# Edits to a Helical Minibinder Against MutT

An arginine in an exposed loop gives this site its character: a long, positively charged side chain with hydrophobic neighbours. It belongs to the DNA mismatch repair protein MutT from Microbacteriaceae, and the sequence used here may be one domain of that protein. MutT proteins are best known for clearing oxidized nucleotides from the cell's nucleotide pool.

Target, MutT: MTESFRATSRVLLFDESDRVLLFLQYGKSHDVPPRWITPGGGVDPGEDHDDAAIRELVEETGLRVPRVPNPFHSHDFEADQRWHEYLTGHSEWYALRVARFEPVADGWTDEEKVDIVRHHWWDIDELATTDDIVEPENLVALIRQGRTTL

Starting minibinder, 78 residues: PEFRFNFADPDADPEFRERLEEYFEALLELAEEQDSDMTEQEIYNYVYTYVYYYYNDEDREESREEFIELFRELLEEE

A model of the two together, with the target as the first chain:
């Protein structure tokens, strides 16, 4: 896929202690190290961004929510080719307060079953100092911005 | 069943906790009546997000009725 665009929704799930749920997940190739990324993914035909956020939460974590709040942030981006075959995109970012839970894999796609290494509820300050790879590079800034909306 | 909740949060709003417990009990009862596969944790999180974002304490009876109907519709789709 060349010269491609993808609309995505990304969801920051904050538990009661302000830890945030991330997945350590491979991108397009297992030859490149995995990175920490939020729940979320592409907007399917016939969906808006809210629909995609709700669907991805169920699929990737098992979390069912009646609705999502308005996104707190949106932007256009050039996709990092380490992890993506598409070239550009648009993301809408959501922040939700949840009761702490352990995500379930029941709804994972075949690709997710092999690409998702593990999950972690990150302390934000620890995430800011980790040597682990995160996507996007400004993830901690987005997390802190989302936290202000709760 | 054992599940994890942070009930001892000192910053928790007592009104939020009261609504959360009230609605959780109501939805848990409805899920049991309908023989739902949803776990208690799934129901708790559903209630948590509704109360946190969408609870309207100006019209508690109507808000409760609306929420229960949303959940009943969810169960029928399952």
């Amino acid at each position: 896929m060349t010269e491609s665009f993808r609309a995505t929704s990304r969801v920051l799930l904050f538990d009661e202690s302000d830890r945030v749920l991330l997945f350590l997940q491979y991108g397009k190739s297992h030859d490149v190290p995995p990175r920490w990324i939020t729940p979320g993914g592409g907007v399917d035909p016939g969906e808006d961004h809210d629909d995609a956020a709700i669907r991805e939460l169920v699929e990737e974590t098992g979390l069912r929510v009646p609705r999502v709040p308005n996104p707190f942030h949106s932007h256009d981006f050039e996709a990092d080719q380490r992890w993506h075959e598409y070239l550009t995109g648009h993301s809408e970012w959501y922040a939700l307060r949840v009761a702490r839970f352990e995500p379930v894999a029941d709804g994972w796609t075949d690709e997710e079953k092999v690409d998702i290494v593990r999950h972690h509820w990150w302390d934000i300050d620890e995430l800011a100092t980790t040597d682990d790879i995160v996507e996007p590079e400004n993830l901690v800034a987005l997390i802190r911005q989302g936290r202000t909306t709760l | 069943p054992e599940f994890r909740f942070n009930f001892a949060d000192p910053d928790a709003d007592p009104e939020f906790r009261e609504r959360l417990e009230e609605y959780f009990e109501a939805l848990l009862e409805l899920a049991e009546e309908q023989d739902s596969d949803m776990t208690e944790q799934e129901i708790y999180n559903y209630v948590y997000t509704y109360v946190y974002y969408y609870y309207n304490d100006e019209d508690r009876e109507e808000s409760r009725e609306e929420f229960i109907e949303l959940f009943r519709e969810l169960l029928e789709e399952e």

The arginine is the target's Arg64. Around it lie Leu63, Val65, Pro66, Arg67, Val68 and Pro69, and beside this loop runs a strand containing Leu96, Arg97 and Val98, followed by Ala99. The binder covers the site mainly with helix 2, where tyrosines at positions 44, 46, 48, 50, 52, 53 and 54 all touch the target. From helix 3, Glu66 forms a salt bridge with the target's Arg67, and Glu78, near the C-terminus, forms one with Arg64.

Structures and outcomes alike are computed, not measured, and are judged at the predicted interface. Every edit is in the binder, and each variant is compared with the parent, the best design so far.

## 1. Asn6Lys and Asn45Phe

This variant carries a loop edit, Asn6Lys, and a helix 2 edit, Asn45Phe. It shows a large predicted loss, and the parent stays. Asn45 rests against the target's Leu63, while Asn6 has no lasting contact with the target. The variant's complex is not predicted confidently, so its new contacts cannot be read. Phenylalanine is much bulkier than asparagine and may not fit at position 45, but the pairing leaves the cause open.

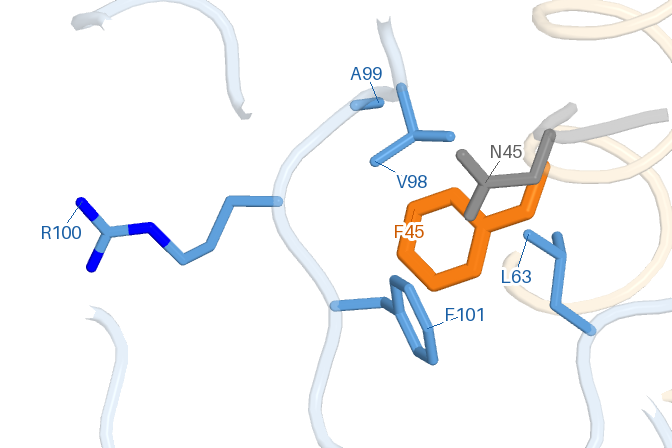
Close-up of Asn45Phe, with the old side chain in gray, the new one in orange and target residues including Leu63, Ala99 and Phe101 in blue. In every panel, a dashed line is a polar contact in that particular model; the text counts only contacts that most of the models share.

## 2. Met38Tyr and Tyr46Ile

Met38Tyr, in the loop before helix 2, is joined by Tyr46Ile within the helix. The pair underperforms the parent in silico and is set aside. In the parent, Met38 lies against the target's Arg64, and Tyr46 spans Arg64, Val65 and Pro66. Isoleucine is smaller than tyrosine and lacks its aromatic ring, so it may cover this stretch less well. The model gives no reliable placement to confirm that.

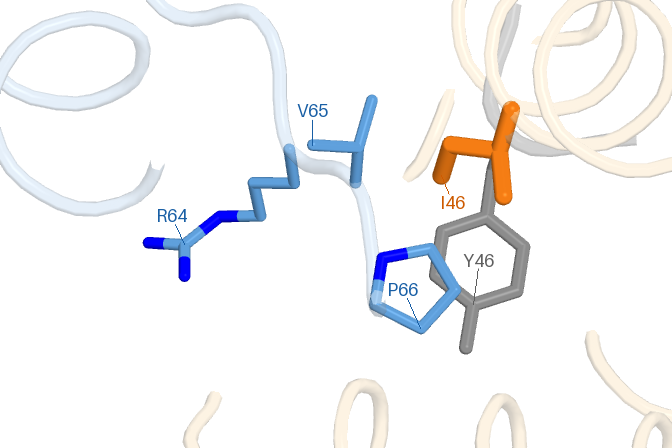
Close-up of Tyr46Ile with the target's Arg64, Val65 and Pro66.

## 3. Tyr48Gln and Glu66Arg

Here Tyr48Gln alters the middle of helix 2 and Glu66Arg reverses a charge on helix 3. The predicted loss is large, and the parent is kept. Tyr48 packs along the target's Arg97, Val98 and Ala99, and Glu66 pairs with its Arg67. Arginine at position 66 would place like charges near each other, a likely penalty. Glutamine also gives up an aromatic surface. The uncertain predicted complex cannot divide the loss between them.

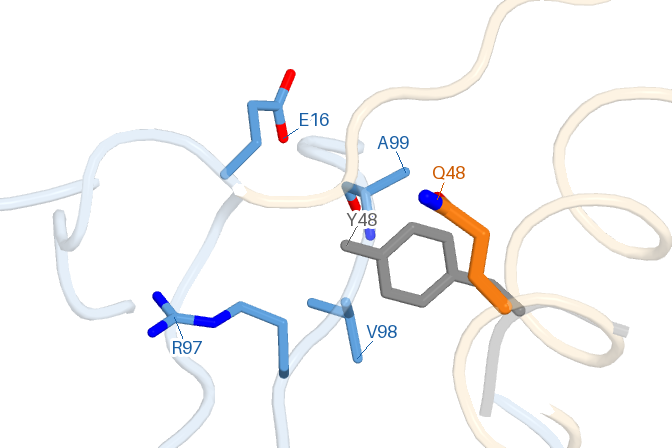
Close-up of Tyr48Gln with target residues including Arg97, Val98 and Ala99.

## 4. Tyr53Asn and Tyr54Phe

Two neighbouring tyrosines near the end of helix 2 change, through Tyr53Asn and Tyr54Phe. This variant outperforms the parent by a wide margin in silico and becomes the new parent. Tyr53 packs on the target's Pro69 and Leu96 and hydrogen-bonds to the backbone of Ala95 and Arg97. Asn53 keeps the Arg97 backbone bond and packs on Leu96 and Arg97. Tyr54 touches Arg67 and bonds to the backbone of Val68, whereas Phe54 spreads over Arg67, Val68, Pro69 and Leu96. That wider hydrophobic contact plausibly helps, though the edits are not separated.

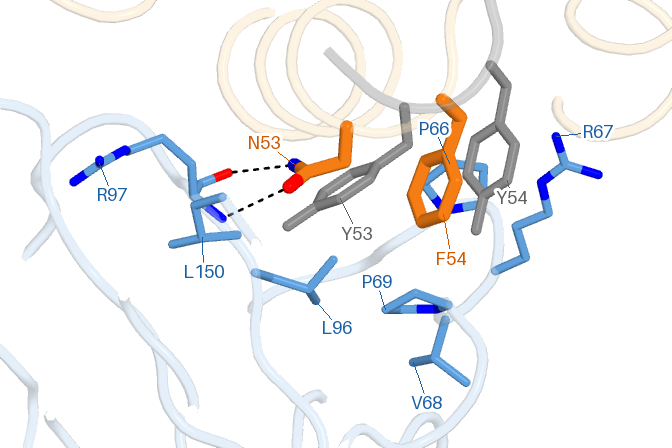
Close-up of Tyr53Asn and Tyr54Phe with target residues including Arg67, Val68, Pro69, Leu96 and Arg97.

## 5. Tyr44Arg and Leu74Ile

Tyr44Arg falls early in helix 2 and Leu74Ile on helix 3. Together they bring a predicted loss, so the parent does not change. Tyr44 packs on the target's Ala99, but Arg44 finds no lasting partner. Leu74 rests on Arg64, while Ile74 only grazes Arg64 and Val65. Tyr52 gains contact with Val98 and Ala99 as Tyr48 lets go of Val98. An added positive charge probably suits this arginine-rich surface poorly, although the weaker contact at position 74 may also contribute.

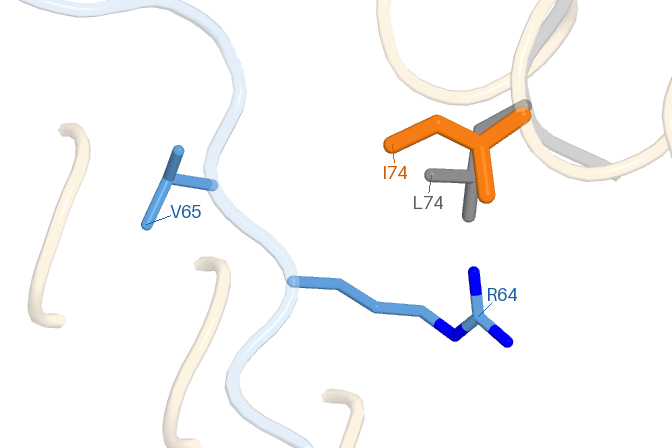
Close-up of Leu74Ile with the target's Arg64 and Val65.

## 6. Tyr52Ile and Glu78Gln

With Tyr52Ile on helix 2 and Glu78Gln near the C-terminus, the variant roughly ties with the parent in silico, and the parent is retained. Tyr52 both packs on and hydrogen-bonds to the target's Arg97; Ile52 only packs. Gln78 loses the charge that pairs with Arg64 and keeps a marginal contact. Tyr44 also leaves Ala99. Why these losses cost nothing overall is not evident from the contacts.

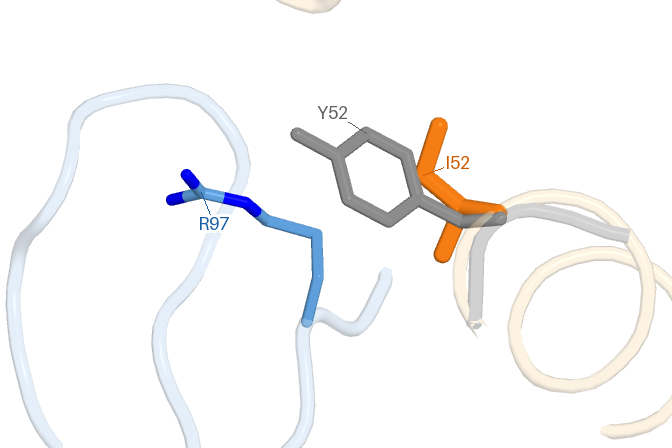
Close-up of Tyr52Ile with the target's Arg97.

## 7. Tyr46Ser and Tyr50Phe

Two more helix 2 tyrosines are replaced, by Tyr46Ser and Tyr50Phe. The result is a predicted gain, and this variant takes over as the parent. Tyr46 packs on the target's Arg64, Val65 and Pro66; the much smaller Ser46 instead hydrogen-bonds to the backbone of Arg64. Phe50 keeps the packing on Pro66 without a hydroxyl. Elsewhere, Asp37 forms a salt bridge with Arg64, Thr49 reaches Val98 and Leu70 reaches Arg67. The smaller side chain at position 46 may make room for some of this, but the edits were made together.

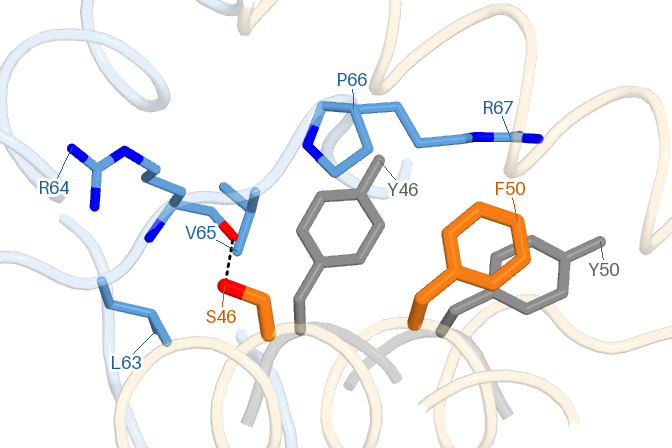
Close-up of Tyr46Ser and Tyr50Phe with target residues including Arg64, Val65 and Pro66.

## 8. Tyr23Phe and Leu30Glu

Tyr23Phe and Leu30Glu both sit on helix 1, away from the target. The variant nevertheless falls far behind the parent in silico and is not carried forward. Neither position has a lasting target contact before or after, yet three contacts vanish elsewhere: Glu42 with the target's Arg64, Phe50 with Pro66 and Asn53 with Arg97. A charge in place of hydrophobic Leu30 could disturb the binder's own packing, an inference the target contacts cannot test.

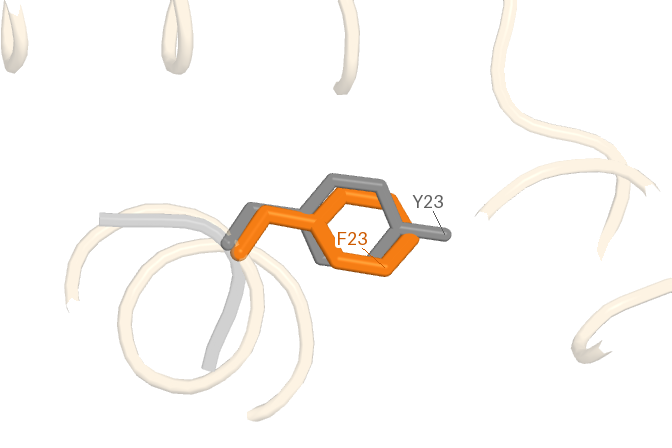
Close-up of Tyr23Phe, with no target residue close enough to be drawn.

## 9. Asn53Tyr and Glu78Gln

Asn53Tyr restores the starting residue at position 53, and Glu78Gln appears again. A large predicted loss follows, leaving the parent in place. Asn53 packs on the target's Leu96 and Arg97 and bonds to the Arg97 backbone; Tyr53 packs on Pro69 instead. Gln78 still touches Arg64 but, being uncharged, cannot keep the salt bridge. Asp37 loses its own salt bridge to Arg64, and Phe54 leaves Leu96. Thr49 picks up a bond to the Arg97 backbone, which does not make up the difference.

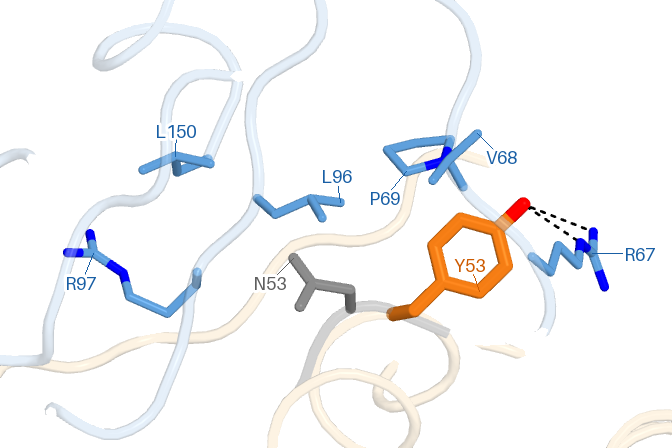
Close-up of Asn53Tyr with target residues including Pro69, Leu96 and Arg97.

## 10. Phe24Val and Met38Ile

Phe24Val, on helix 1, is combined with Met38Ile in the loop before helix 2. The variant underperforms in silico, and the parent remains. Phe24 has no lasting target contact, nor does Val24. Ile38 still packs on the target's Arg64, as Met38 does, but nearby Asp37 loses its salt bridge with that arginine. The missing charge pairing may explain part of the loss; which edit causes it is unclear.

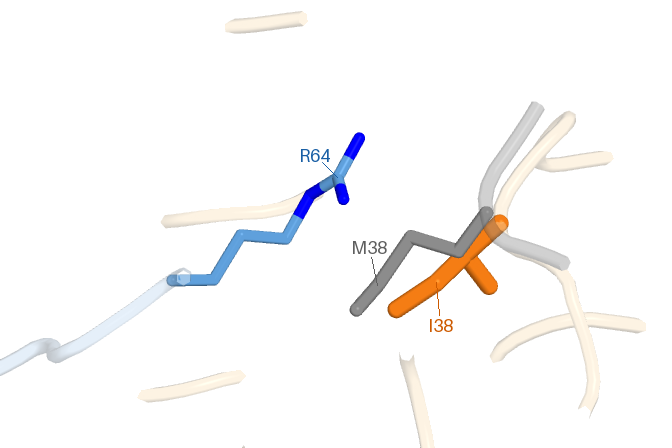
Close-up of Met38Ile with the target's Arg64.

## 11. Leu30Glu and Met38Ile

Met38Ile returns, this time with Leu30Glu. The predicted loss is large, and the parent holds. At the interface the changes match those of the previous variant: Ile38 stays on the target's Arg64, and Asp37 gives up its salt bridge there. The outcome is worse than with Phe24Val as the partner, which hints that Leu30Glu is the costlier companion, even though position 30 makes no lasting target contact.

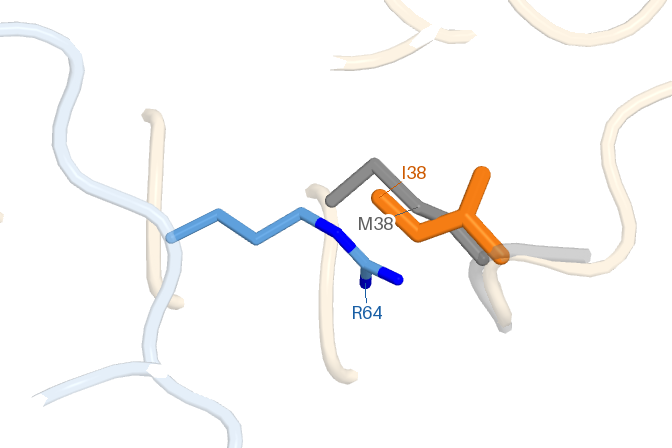
Close-up of Met38Ile beside the target's Arg64, from the variant that also carries Leu30Glu.

## 12. Leu30Glu and Thr49Val

Leu30Glu now accompanies Thr49Val, on helix 2. Again the variant trails the parent by a wide margin in silico and goes no further. Thr49 packs on the target's Val65, Leu96 and Val98; Val49 turns to Leu63 and Val65. Glu42 loses its salt bridge with Arg64, Phe54 leaves Leu96 and Phe71 leaves Pro66. Valine is close to threonine in size but has no hydroxyl, so bulk alone is an unlikely cause.

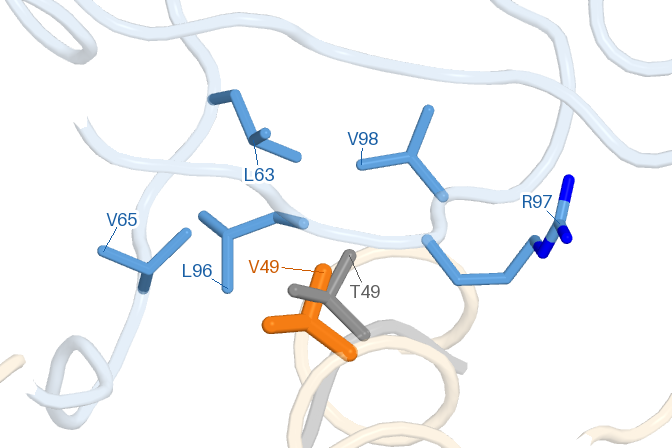
Close-up of Thr49Val with target residues including Leu63, Val65, Leu96 and Val98.

## 13. Glu42Asp and Leu70Val

Glu42Asp shortens an acid on helix 2, while Leu70Val trims a hydrophobic side chain on helix 3. This brings a large predicted loss, and the parent is unchanged. Glu42 pairs with the target's Arg64; Asp42 has the same charge but no lasting contact, probably because it is shorter. Val70 keeps Pro66 but drops Arg67. Glu62 replaces Glu66 as Arg67's salt-bridge partner, and Leu74 gains Val65, while Asn53 loses Arg97 and Phe54 loses Leu96.

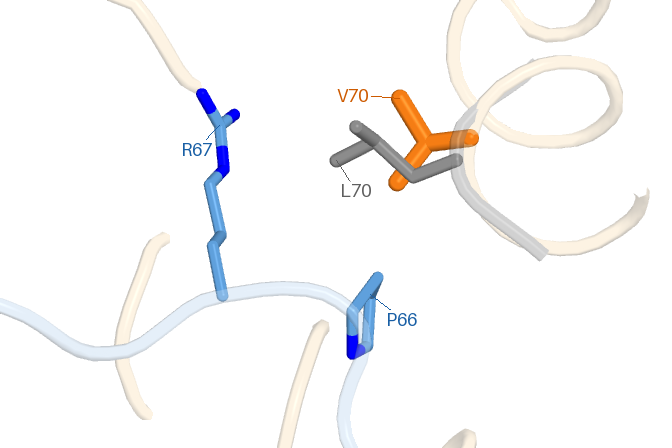
Close-up of Leu70Val with the target's Pro66 and Arg67.

## 14. Ser46Ile and Tyr48Phe

On helix 2, Ser46Ile and Tyr48Phe are tried together. In silico the variant is far weaker than the parent, which stands. Ser46 bonds to the backbone of the target's Arg64; Ile46, with no polar group to do so, merely packs on that residue. Phe48 keeps all of Tyr48's packing on Arg97, Val98 and Ala99. Asp37 and Glu42 both lose their salt bridges with Arg64, and Phe50 leaves Pro66. The contacts point more toward position 46, without clearing the lost hydroxyl at 48.

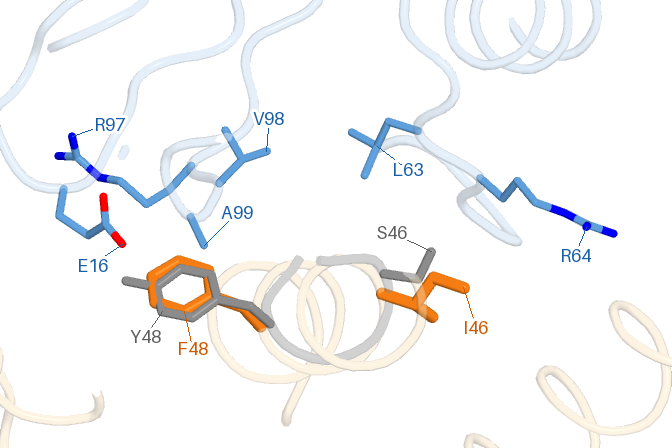
Close-up of Ser46Ile and Tyr48Phe with target residues including Arg64, Arg97, Val98 and Ala99.

## 15. Glu42Ile and Asn53Met

Glu42Ile removes a charge from helix 2, and Asn53Met replaces a polar side chain farther along it. A large predicted loss results, and the parent is kept. Ile42 cannot pair with the target's Arg64 and only skims Gly62 and Arg64. Met53 shifts to Val68 and Pro69, giving up Leu96, Arg97 and the bond to the Arg97 backbone. Phe54 leaves Val68 and Pro69, perhaps displaced by Met53, and Asp37 loses Arg64. Thr49 does gain a bond to the Arg97 backbone.

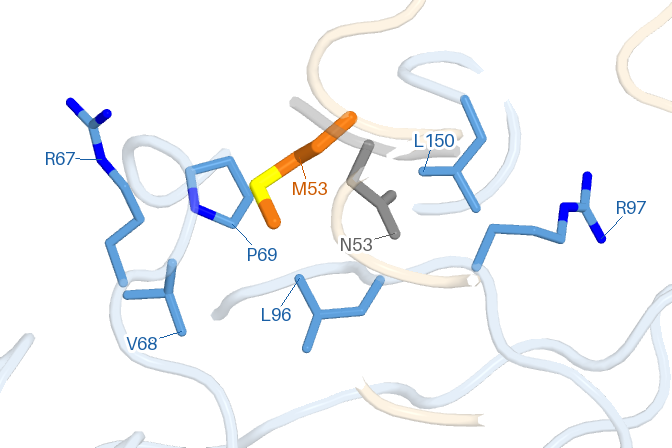
Close-up of Asn53Met with target residues including Val68, Pro69, Leu96 and Arg97.

## 16. Phe7Lys and Thr49Val

Phe7Lys, in the N-terminal loop, is paired with Thr49Val. The variant shows a predicted loss and does not replace the parent. Phe7 has no lasting target contact, and Lys7 just reaches the target's Leu150. Val49 keeps Val65 and Val98 but loses Leu96. Asp37 and Glu42 drop their salt bridges with Arg64, and Leu74 leaves Pro66. Losing two charge pairs on one arginine is a plausible cost, but the contacts do not show which edit is responsible.

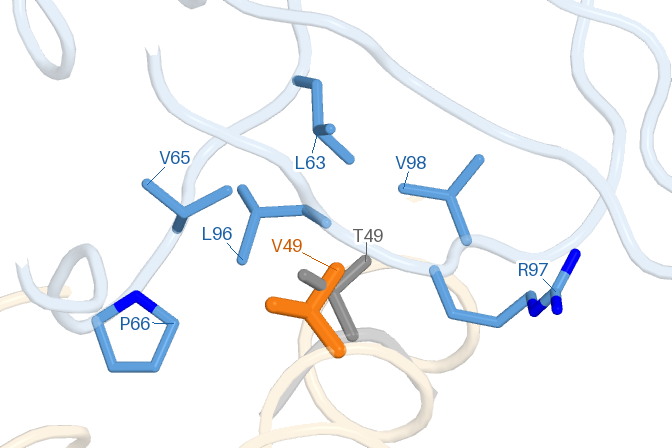
Close-up of Thr49Val with target residues including Val65, Leu96 and Val98.

## The final design

The best design overall is the variant with Tyr46Ser and Tyr50Phe, built on Tyr53Asn and Tyr54Phe. It is predicted to be far better than the starting minibinder, and its modelled interface is confident.

Final minibinder: PEFRFNFADPDADPEFRERLEEYFEALLELAEEQDSDMTEQEIYNSVYTFVYNFYNDEDREESREEFIELFRELLEEE

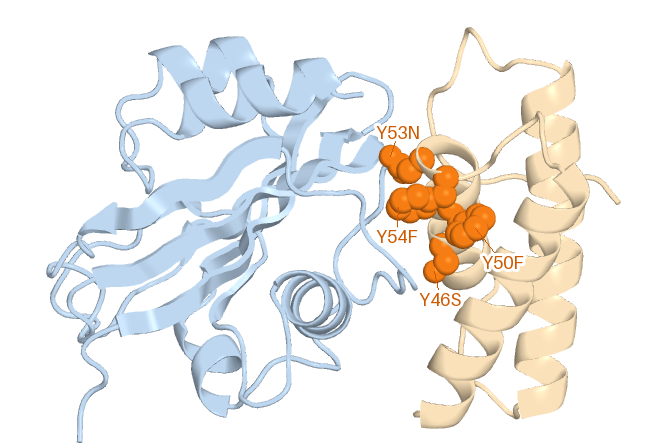
The whole final complex, with the target in pale blue, the binder in pale orange and the side chains that differ from the start as orange spheres.

## What this target wants from a binder

The predictions favor a helix 2 that mixes aromatic, small polar and acidic side chains. Aromatic residues suit positions 48, 50 and 54, which cover the target's Arg97 to Ala99, Pro66, and Arg67 to Pro69 with Leu96. Phenylalanine appears in both improved variants, at 54 and then at 50, though never alone. At 48, tyrosine is the safer choice, since the glutamine and phenylalanine variants both fall well short, each with a second edit.

Position 53 calls for asparagine, which reaches the Arg97 backbone; tyrosine and methionine both turn toward Pro69 and accompany large losses. Position 46 favors serine, which bonds to the Arg64 backbone, over isoleucine. Threonine is preferred at 49, for reasons the contacts leave open.

The target's arginines call for acids. Glu42 seems to need both its charge and its length to hold Arg64, and Asp37 adds to that pairing. Glu66 serves Arg67, and reversing its charge looks risky. Glu78 is less certain: its change to glutamine is neutral in one pairing and part of a large loss in another. Position 52 tolerates isoleucine in the one variant that tests it.

On helix 3, leucines at 70 and 74 fit the Arg64 to Arg67 loop, and Met38 is best left alone. Arginine at 44 is best avoided, as is glutamate at 30, which accompanies a large predicted loss all three times despite lying away from the target.